# Antibody substitutions against a Solimonas cysteine methyltransferase

Our target was a cysteine methyltransferase from Solimonas.

Target sequence: MGKLQEDFEKIWATIRRVPLGRVATYGQIAAESGFVKRPRLTAQALAHVPPGMEIPWHRIINAQGKSSLPEGSRGNREQLKRLKNEGVKIVKGKIDLEVYRWRPRSLAPLLD

Starting antibody Fv, its heavy (H:) and light (L:) chains each numbered sequentially: VH: QITLKESGPTLVKPTQTLTLTCTVSGFSLTDNEVHWIRQPPGKALEWLGVIFLYGNKQYNAAFMSRLTITKDNSKNQVVLTMNNMDPVDTATYYCAREDDSATALDYWGQGTLVTVSS VL: DIQMTQSPSSLSASVGDRVTITCKASQDVRRYFAWYQQKPGKAPKLLIYDSSKLETGVPDRFSGSGYGTDFTFTISSLQPEDIATYFCQQYLYDPYTFGQGTKLEIK

Folding the sequences together gives this model.
Amino acid sequence: MGKLQEDFEKIWATIRRVPLGRVATYGQIAAESGFVKRPRLTAQALAHVPPGMEIPWHRIINAQGKSSLPEGSRGNREQLKRLKNEGVKIVKGKIDLEVYRWRPRSLAPLLD
Amino acid sequence: QITLKESGPTLVKPTQTLTLTCTVSGFSLTDNEVHWIRQPPGKALEWLGVIFLYGNKQYNAAFMSRLTITKDNSKNQVVLTMNNMDPVDTATYYCAREDDSATALDYWGQGTLVTVSS
Amino acid sequence: DIQMTQSPSSLSASVGDRVTITCKASQDVRRYFAWYQQKPGKAPKLLIYDSSKLETGVPDRFSGSGYGTDFTFTISSLQPEDIATYFCQQYLYDPYTFGQGTKLEIK
């Protein structure tokens, strides 16, 4: 029950807030969880989701608007199908972040 | 070859329920979404809705209260049901495939004219 | 709903002429924009997608351009078989919406 587990719990809680039909980047999830410039922490947290915990992992993508899973892998295909099932348009494996990025609230004082 | 074909009644009385079946070939409903679109005579196309790969649906709000879209992946069928038909619903009804890469509607069925008349 | 305002509503031109049709979306639809050809009694045929990309099997005399709200469709040299109604579509936001069409006739 170390500090890393506490950090993961914050990350998991943030991921659950990403709505159906929206996506977030690894760095965005980390920043929204209080971990500025730590996208790898999001990736670690996703790798350590406890058995039986349901989170919308498929809504987390890289800064280029793509899945980080190997192209054509089973996980990659499943992620894209889940997103398509939520109405997210994917063109040659790329999601348009200007359209689909989760925008939870104004962070104008914090996002200069 | 990729084909879609609409089938069902061509004449429906007001208040009746319309059921149309889109039968597809040359692609899998596990890989491509299918949309329903209609065109009243001499008028613009109207998008009705879509069924997504795992069964989620989006309906045009104008028809949402009386529209249902379902599919059976194993039968290659997508079914449109529209309740409480009215003469203004007279139109040619199309099903169309969404391309899995470009997301445009790249293949359309030939359409079926449904006339709603007493 | 996103309104698609298409101009002109009808057009008459001679074989060999350059034909231009425009479409304006009431909101930014980025590149999620298509052009269709529809002949009487037939289903629509996709010509252009992604605003400017030519669908497979479509002659290269057809082209499209634009991004956001203002889109243009061009036939570089009109052929007799191009008699049809042409219409635009945005396919980004629900509901998908179509222009009312441009009826193209040959003089």
């Amino acid at each position: 029950m170390g500090k890393l587990q506490e950090d993961f719990e914050k990350i998991w809680a943030t991921i659950r807030r990403v709505p159906l039909g929206r996506v977030a980047t690894y760095g965005q999830i980390a920043a929204e969880s209080g971990f500025v410039k730590r996208p790898r922490l999001t990736a670690q947290a996703l790798a350590h989701v406890p058995p039986g915990m349901e989170i919308p992992w498929h809504r987390i993508i890289n800064a280029q608007g793509k899945s980080s899973l190997p192209e054509g892998s089973r996980g990659n295909r499943e992620q894209l199908k889940r997103l398509k099932n939520e109405g997210v348009k994917i063109v040659k494996g790329k999601i348009d972040l200007e359209v689909y990025r989760w925008r939870p609230r104004s962070l104008a004082p914090l996002l200069d | 070859q990729i084909t879609l074909k609409e089938s069902g009644p061509t004449l429906v009385k007001p208040t009746q329920t319309l059921t149309l079946t889109c039968t597809v070939s040359g692609f899998s409903l596990t890989d491509n979404e299918v949309h329903w679109i209609r065109q009243p005579p001499g008028k613009a196309l109207e998008w009705l809705g879509v069924i997504f790969l795992y069964g989620n649906k989006q309906y045009n709000a104008a028809f949402m209260s009386r529209l249902t879209i379902t599919k059976d992946n194993s039968k290659n069928q997508v079914v449109l049901t529209m309740n409480n038909m009215d003469p203004v619903d007279t139109a040619t009804y199309y099903c169309a495939r969404e391309d899995d890469s470009a997301t445009a509607l790249d293949y359309w069925g030939q359409g079926t004219l449904v006339t709603v008349s007493s | 709903d996103i309104q698609m305002t298409q101009s002109p509503s009808s057009l008459s031109a001679s074989v060999g002429d350059r034909v231009t049709i425009t479409c304006k979306a009431s909101q930014d639809v980025r590149r999620y924009f298509a052009w269709y050809q529809q002949k009487p009694g037939k289903a629509p045929k996709l010509l252009i997608y992604d605003s400017s990309k030519l669908e497979t099997g479509v002659p290269d005399r057809f082209s499209g351009s634009g991004y956001g709200t203002d889109f243009t469709f061009t036939i570089s040299s009109l052929q007799p078989e191009d008699i049809a109604t042409y219409f635009c579509q945005q396919y980004l936001y629900d509901p998908y919406t179509f222009g009312q069409g441009t009826k193209l006739e040959i003089k």

Every structure and binding outcome here was predicted by computation, and none was measured in an experiment.

## Step 1: H:L53W

We began in CDR-H2, with tryptophan in place of H:L53. The leucine had rested against K81 and K84 of the target, whose residues I will give without a prefix.

The binder bearing H:L53W was predicted to underperform the starting design by a wide margin. It could not be placed reliably on the target, so I have no new contacts to describe. Leucine suits the hydrocarbon stems of lysines, and the much larger indole probably did not fit. The leucine stayed.

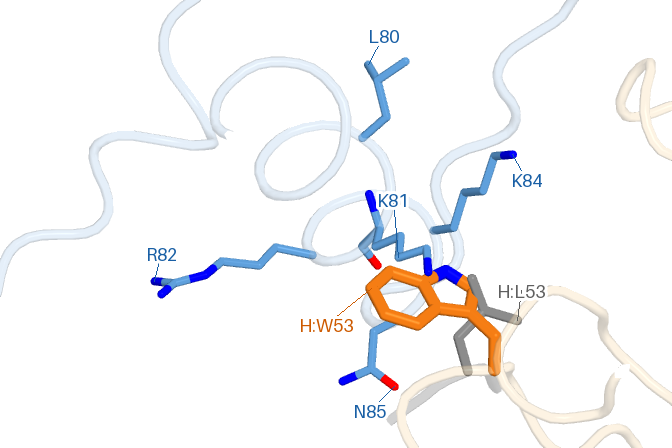
H:L53W laid onto the earlier design's pose near target K81, K84 and N85, with the old side chain gray, the new one orange and target residues blue. Dashes in these pictures mark polar contacts in a single prediction; the discussion ignores those that don't recur across predictions.

## Step 2: H:Y54S/H:S101L

Next came a pair. H:Y54 had lain along target E78, K81 and N85, hydrogen-bonding to E78 and, through its backbone, to N85. In CDR-H3, H:S101 had only grazed I90, V91 and K92.

In terms of predicted binding, the pair made the binder far inferior to the starting design, and no dependable complex emerged. Serine cannot cover a helix surface as tyrosine does, which is one plausible cause, but either substitution could have been responsible. Both were dropped.

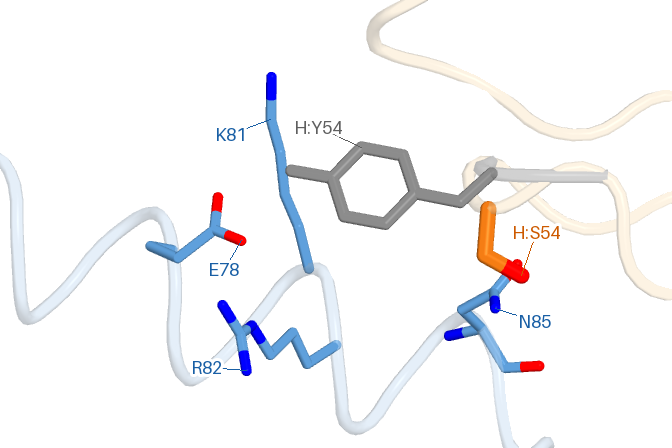
H:Y54S laid onto the earlier design's pose, beside target E78, K81, R82 and N85.

## Step 3: H:L53N/H:T103W

Here the leucine against target K81 and K84 became asparagine, while H:T103, which had leaned on K89 from CDR-H3, became tryptophan.

This variant was computed to be a much worse binder than the starting design, with an uncertain position on the target. It had lost a nonpolar surface in one loop and gained considerable bulk in another, and I cannot separate those effects. Neither substitution was kept.

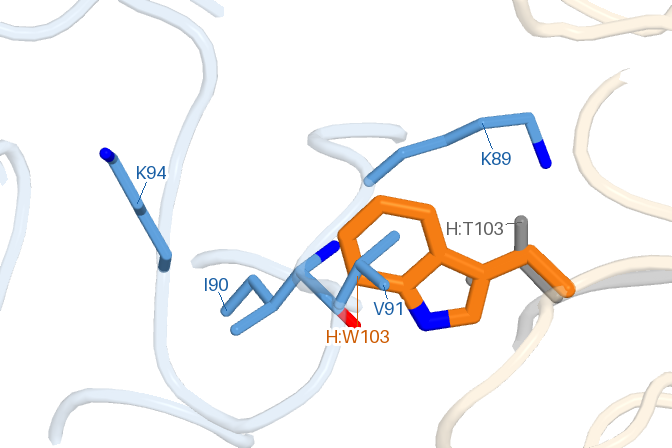
H:T103W laid onto the earlier design's pose, beside target K89, I90, V91 and K94.

## Step 4: H:T103N

The same threonine, the one against target K89, was then changed on its own to asparagine.

The binder bearing H:T103N underperformed the starting design in the prediction. Asparagine still touched K89, so the contacts did not explain the decline. Perhaps threonine's branched shape suited the loop better as it then stood. The starting design remained the best design so far.

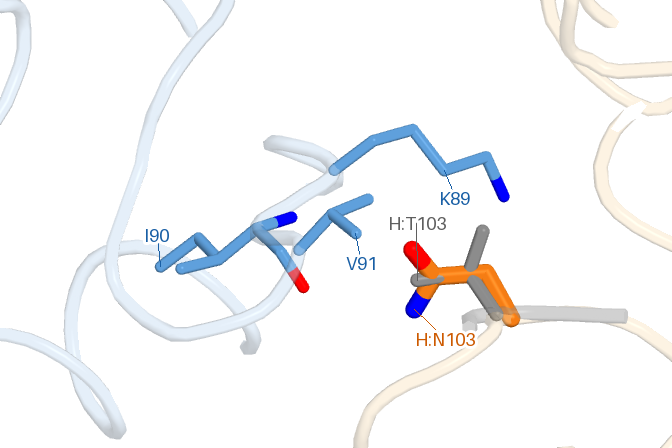
H:T103N with target K89, I90 and V91.

## Step 5: H:S101D/H:T103N

This step again replaced the threonine beside target K89 with asparagine, and also put aspartate at H:S101, on the fringe of I90, V91 and K92.

In modelled binding, the pair made the binder superior to the starting design. H:N103 kept its contact with K89 and now hydrogen-bonded to the backbone of I90, while H:D101 made only the same glancing contacts as serine.

Compare that with step 4: the aspartate was the only difference, so it made the improvement possible, at least alongside asparagine. Its negative charge may have suited a target loop carrying K89 and K92, or helped shape CDR-H3. Both substitutions were carried forward.

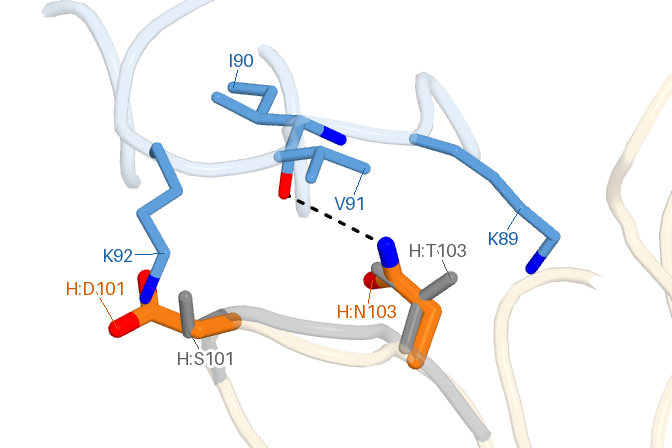
H:S101D/H:T103N with target K89, I90, V91 and K92.

## Step 6: H:D101V

The new aspartate, in light contact with target I90, V91 and K92, was next exchanged for valine.

The H:D101V variant was predicted to be a far worse binder than the best design so far, and it gave no trustworthy bound structure. Valine removes the charge and restricts the backbone, and either could have mattered. Notice how sensitive a position could be despite so little direct contact. Aspartate stayed.

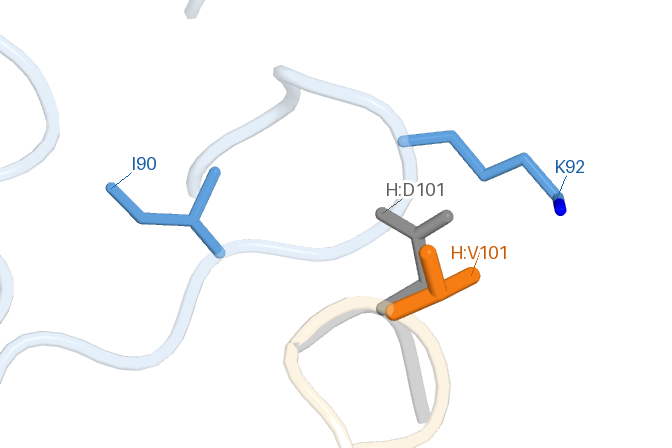
H:D101V laid onto the earlier design's pose, beside target I90 and K92.

## Step 7: L:Y96E

Over in CDR-L3, glutamate replaced L:Y96, which had both pressed against target K89 and hydrogen-bonded to it.

The binder bearing L:Y96E was predicted to perform about like the best design so far. Glutamate formed a salt bridge with K89, which apparently made up for the lost ring contact and hydrogen bond. With no clear gain, the tyrosine was retained.

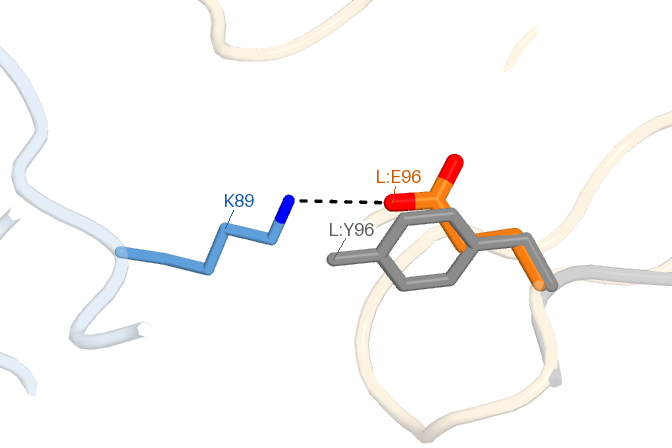
L:Y96E with target K89.

## Step 8: H:A102Y

Back in CDR-H3, tyrosine replaced H:A102, which had made no consistent contact with the target.

In terms of computed binding, H:A102Y made the binder superior to the best design so far. The tyrosine lay against target V91 and K92, and neighboring H:D101 gained a backbone-to-backbone hydrogen bond with K92. My reading is that the ring reached nonpolar surface beyond alanine's range and steadied the two loops against each other. It was carried forward.

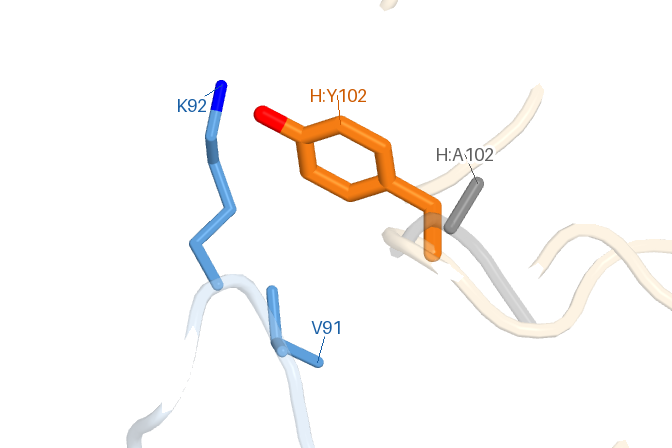
H:A102Y with target V91 and K92.

## Step 9: H:D100N/L:Y93I

This pair spanned both chains. H:D100 had hydrogen-bonded through its backbone to target K84, and L:Y93 had just brushed V99.

The variant was predicted to be a much worse binder than the best design so far, and its contacts could not be read with confidence. Removing a negative charge near K84 may have hurt, as may losing an aromatic ring that supported CDR-L3. The pair was set aside with the cause unresolved.

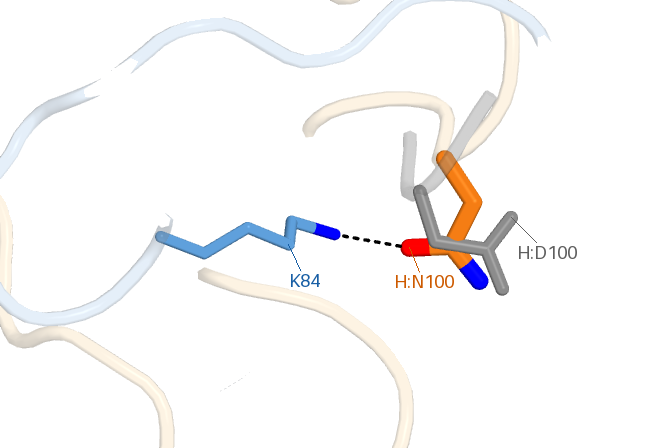
H:D100N with target K84.

## Step 10: H:E33I

In CDR-H1, isoleucine replaced H:E33, which had scarcely reached target K84.

The binder bearing H:E33I outperformed the best design so far in the prediction. Isoleucine hardly touched K84 either, and the changes appeared elsewhere. H:D100 exchanged its backbone hydrogen bond to K84 for a salt bridge, while H:T30 lost its backbone hydrogen bond to K81. Removing a nearby carboxylate may have freed H:D100 to pair with the lysine. The isoleucine was carried forward.

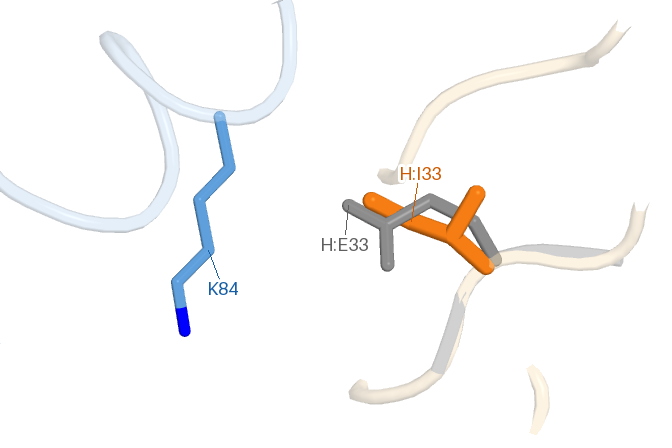
H:E33I with target K84.

## Step 11: H:F52H/L:L92F

Two nonpolar residues then changed together. H:F52 had covered target N85 and G87, and L:L92 had sat against V99.

For predicted binding, the pair left the binder far inferior to the best design so far, without a reliable placement. Histidine is smaller and more polar than phenylalanine and may have covered the end of the target helix poorly, while the new light-chain ring may have crowded V99. Neither was tested alone, and neither was kept.

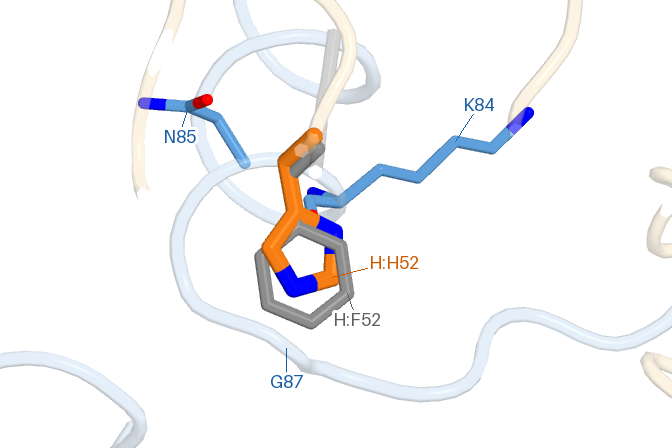
H:F52H laid onto the earlier design's pose, beside target K84, N85 and G87.

## Step 12: L:L92Y

Now only the leucine against target V99 changed, this time to tyrosine.

The L:L92Y variant was computed to be a far worse binder than the best design so far, and no convincing complex formed. I suspect there was too little room for a long, rigid ring beside V99. That would fit step 11 too, though it would not clear H:F52H. Leucine stayed.

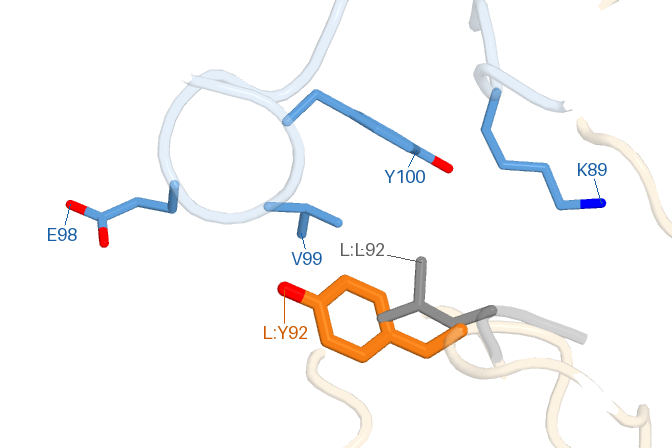
L:L92Y laid onto the earlier design's pose, beside target K89, E98, V99 and Y100.

## Step 13: H:Y102I/L:R30K

Isoleucine replaced the tyrosine lying on target V91 and K92. In CDR-L1, lysine replaced L:R30, which had touched D96 and E98 and formed a salt bridge with D96.

The binder bearing this pair was predicted to underperform the best design so far. H:I102 had no lasting target contact, and H:D101 lost both its contact and its backbone hydrogen bond with K92. L:K30 lay against E98 and V99, with its salt bridge moved to E98. Nearby, L:Y32 gained a hydrogen bond to D96, and L:Y91 took over from L:Y96 in resting against K89.

The light chain seemed to trade contacts while CDR-H3 simply lost them. That suggests H:Y102I was the costlier substitution, although a pair cannot prove it. Both were dropped.

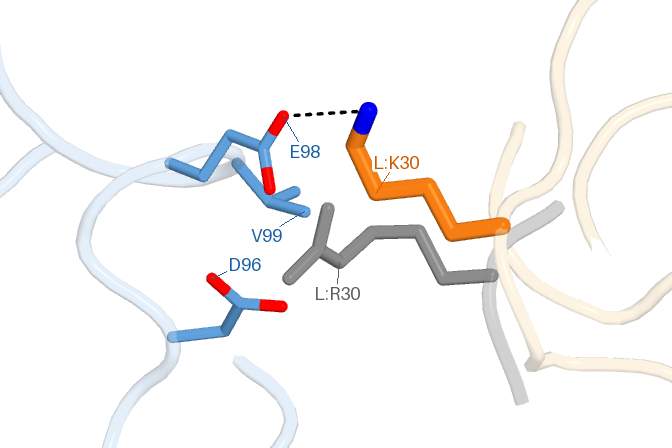
L:R30K with target D96, E98 and V99.

## Step 14: L:Y32D

Also in CDR-L1, L:Y32 had lain alongside target K89. Here it became aspartate.

In modelled binding, L:Y32D made the binder far inferior to the best design so far, and its bound position was uncertain. You might expect an acid to suit a lysine, but aspartate is short and offers little surface to the lysine's stem. It may also have been repelled by nearby target D96. The tyrosine remained.

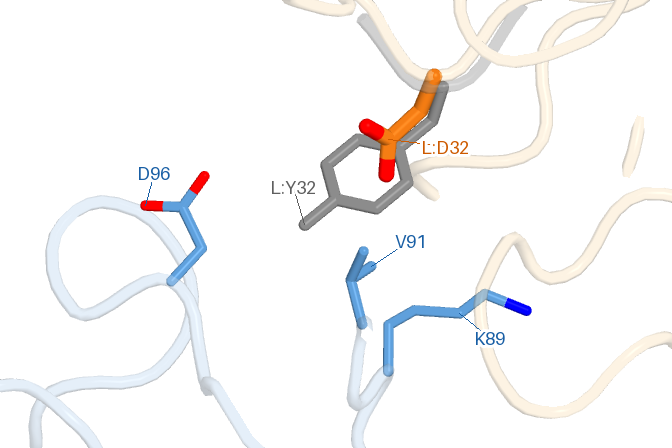
L:Y32D laid onto the earlier design's pose, beside target K89, V91 and D96.

## Step 15: H:D101N/L:R30W

This step changed a charged residue on each chain. H:D101 had touched target K92 and shared a backbone hydrogen bond with it, while L:R30 had touched E98 and formed its salt bridge with D96.

The variant was predicted to be a much worse binder than the best design so far, and yielded no dependable contacts. Tryptophan cannot make arginine's salt bridge, and asparagine lacks aspartate's attraction to lysine. Either loss might explain the result, as might tryptophan's bulk. Neither substitution went forward.

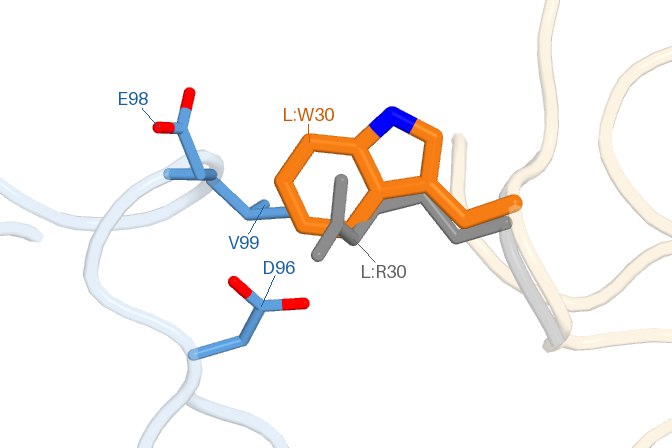
L:R30W laid onto the earlier design's pose, beside target D96, E98 and V99.

## Step 16: L:L92I

The leucine beside target V99 was next replaced by its isomer, isoleucine.

The binder bearing L:L92I performed much like the best design so far in the prediction. Isoleucine touched K89 and Y100 as well as V99. L:Y32 shifted from K89 to D96, where it made a hydrogen bond, while L:Y96 and the backbone of L:Y91 lost their hydrogen bonds to K89. These gains and losses seemed to cancel, suggesting that the site accepted an aliphatic side chain of the same size. Leucine was retained.

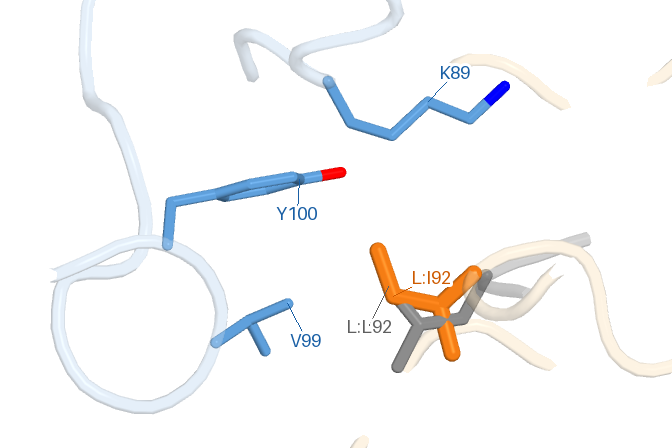
L:L92I with target K89, V99 and Y100.

## Step 17: L:Y32E

The CDR-L1 tyrosine flanking target K89 then became glutamate, one carbon longer than aspartate.

In terms of expected binding, L:Y32E made the binder far inferior to the best design so far, with no well-defined complex. The extra reach did not help. Both acids removed the ring and put negative charge near target D96, so I cannot say which effect mattered more. Tyrosine stayed again.

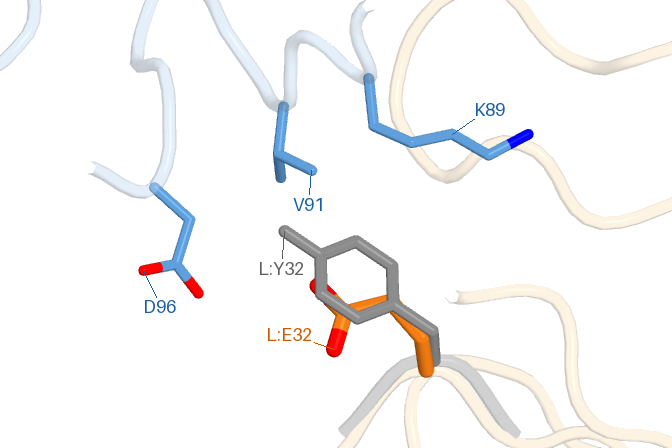
L:Y32E laid onto the earlier design's pose, beside target K89, V91 and D96.

## Step 18: H:Y54Q

In CDR-H2, glutamine replaced H:Y54. At this point the tyrosine spanned target E78, K81, R82 and N85, with its hydrogen bond to E78 and its backbone hydrogen bond to N85.

The H:Y54Q variant was computed to be a far worse binder than the best design so far, and it could not be positioned with confidence. Glutamine can hydrogen-bond, but like the serine in step 2 it lacks a broad, flat face. The ring's coverage of the helix was probably important, and the tyrosine was kept.

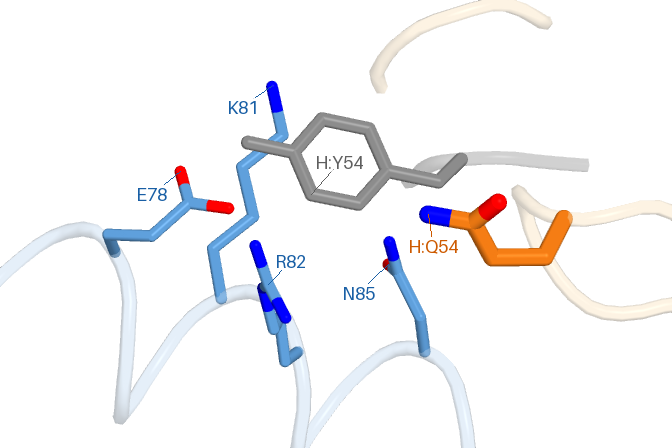
H:Y54Q with target E78, K81, R82 and N85.

## The resulting design: H:E33I/H:S101D/H:A102Y/H:T103N

The best design overall was the one from step 10, with these four heavy-chain substitutions and an unchanged light chain. It was predicted to bind far better than the starting design, and its interface was modelled with confidence.

Final sequence: VH: QITLKESGPTLVKPTQTLTLTCTVSGFSLTDNIVHWIRQPPGKALEWLGVIFLYGNKQYNAAFMSRLTITKDNSKNQVVLTMNNMDPVDTATYYCAREDDDYNALDYWGQGTLVTVSS VL: DIQMTQSPSSLSASVGDRVTITCKASQDVRRYFAWYQQKPGKAPKLLIYDSSKLETGVPDRFSGSGYGTDFTFTISSLQPEDIATYFCQQYLYDPYTFGQGTKLEIK

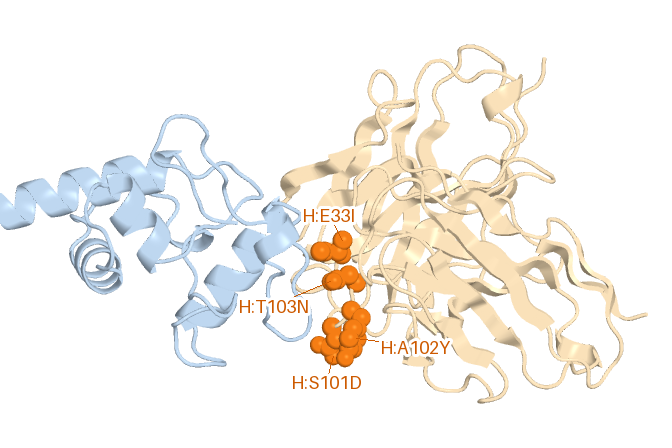
The whole final complex, with the target pale blue, the binder pale orange and the side chains of H:E33I/H:S101D/H:A102Y/H:T103N as orange spheres.

So what does this target want from a binder? Along its helix from E78 to N85, the predictions favored tyrosine at H:54 and a medium-sized nonpolar residue, leucine, at H:53. H:F52 covered N85 and G87, while H:G55 and H:N56 hydrogen-bonded to N85. The acids H:D31 and H:D100 paired with K81 and K84 respectively, and nearby H:33 did better as isoleucine than as another acid.

Along the target loop from K89 to K92, they favored aspartate at H:101 and a tyrosine ring at H:102, with asparagine at H:103 coming out ahead only alongside that aspartate. K89 was a hub, held by a salt bridge from H:E98 and surrounded by H:N103, L:Y32, the L:Y91 backbone and L:Y96, where glutamate served about equally. Farther along, target D96 and E98 met a positive charge in L:R30, and V99 was suited by leucine or isoleucine at L:92.

The predictions argued most clearly against tryptophan at H:53, glutamine at H:54, valine at H:101, tyrosine at L:92 and either acid at L:32. On this lysine-rich surface, they favored acids at selected positions, together with rings and aliphatic side chains sized to lie against the lysines' stems.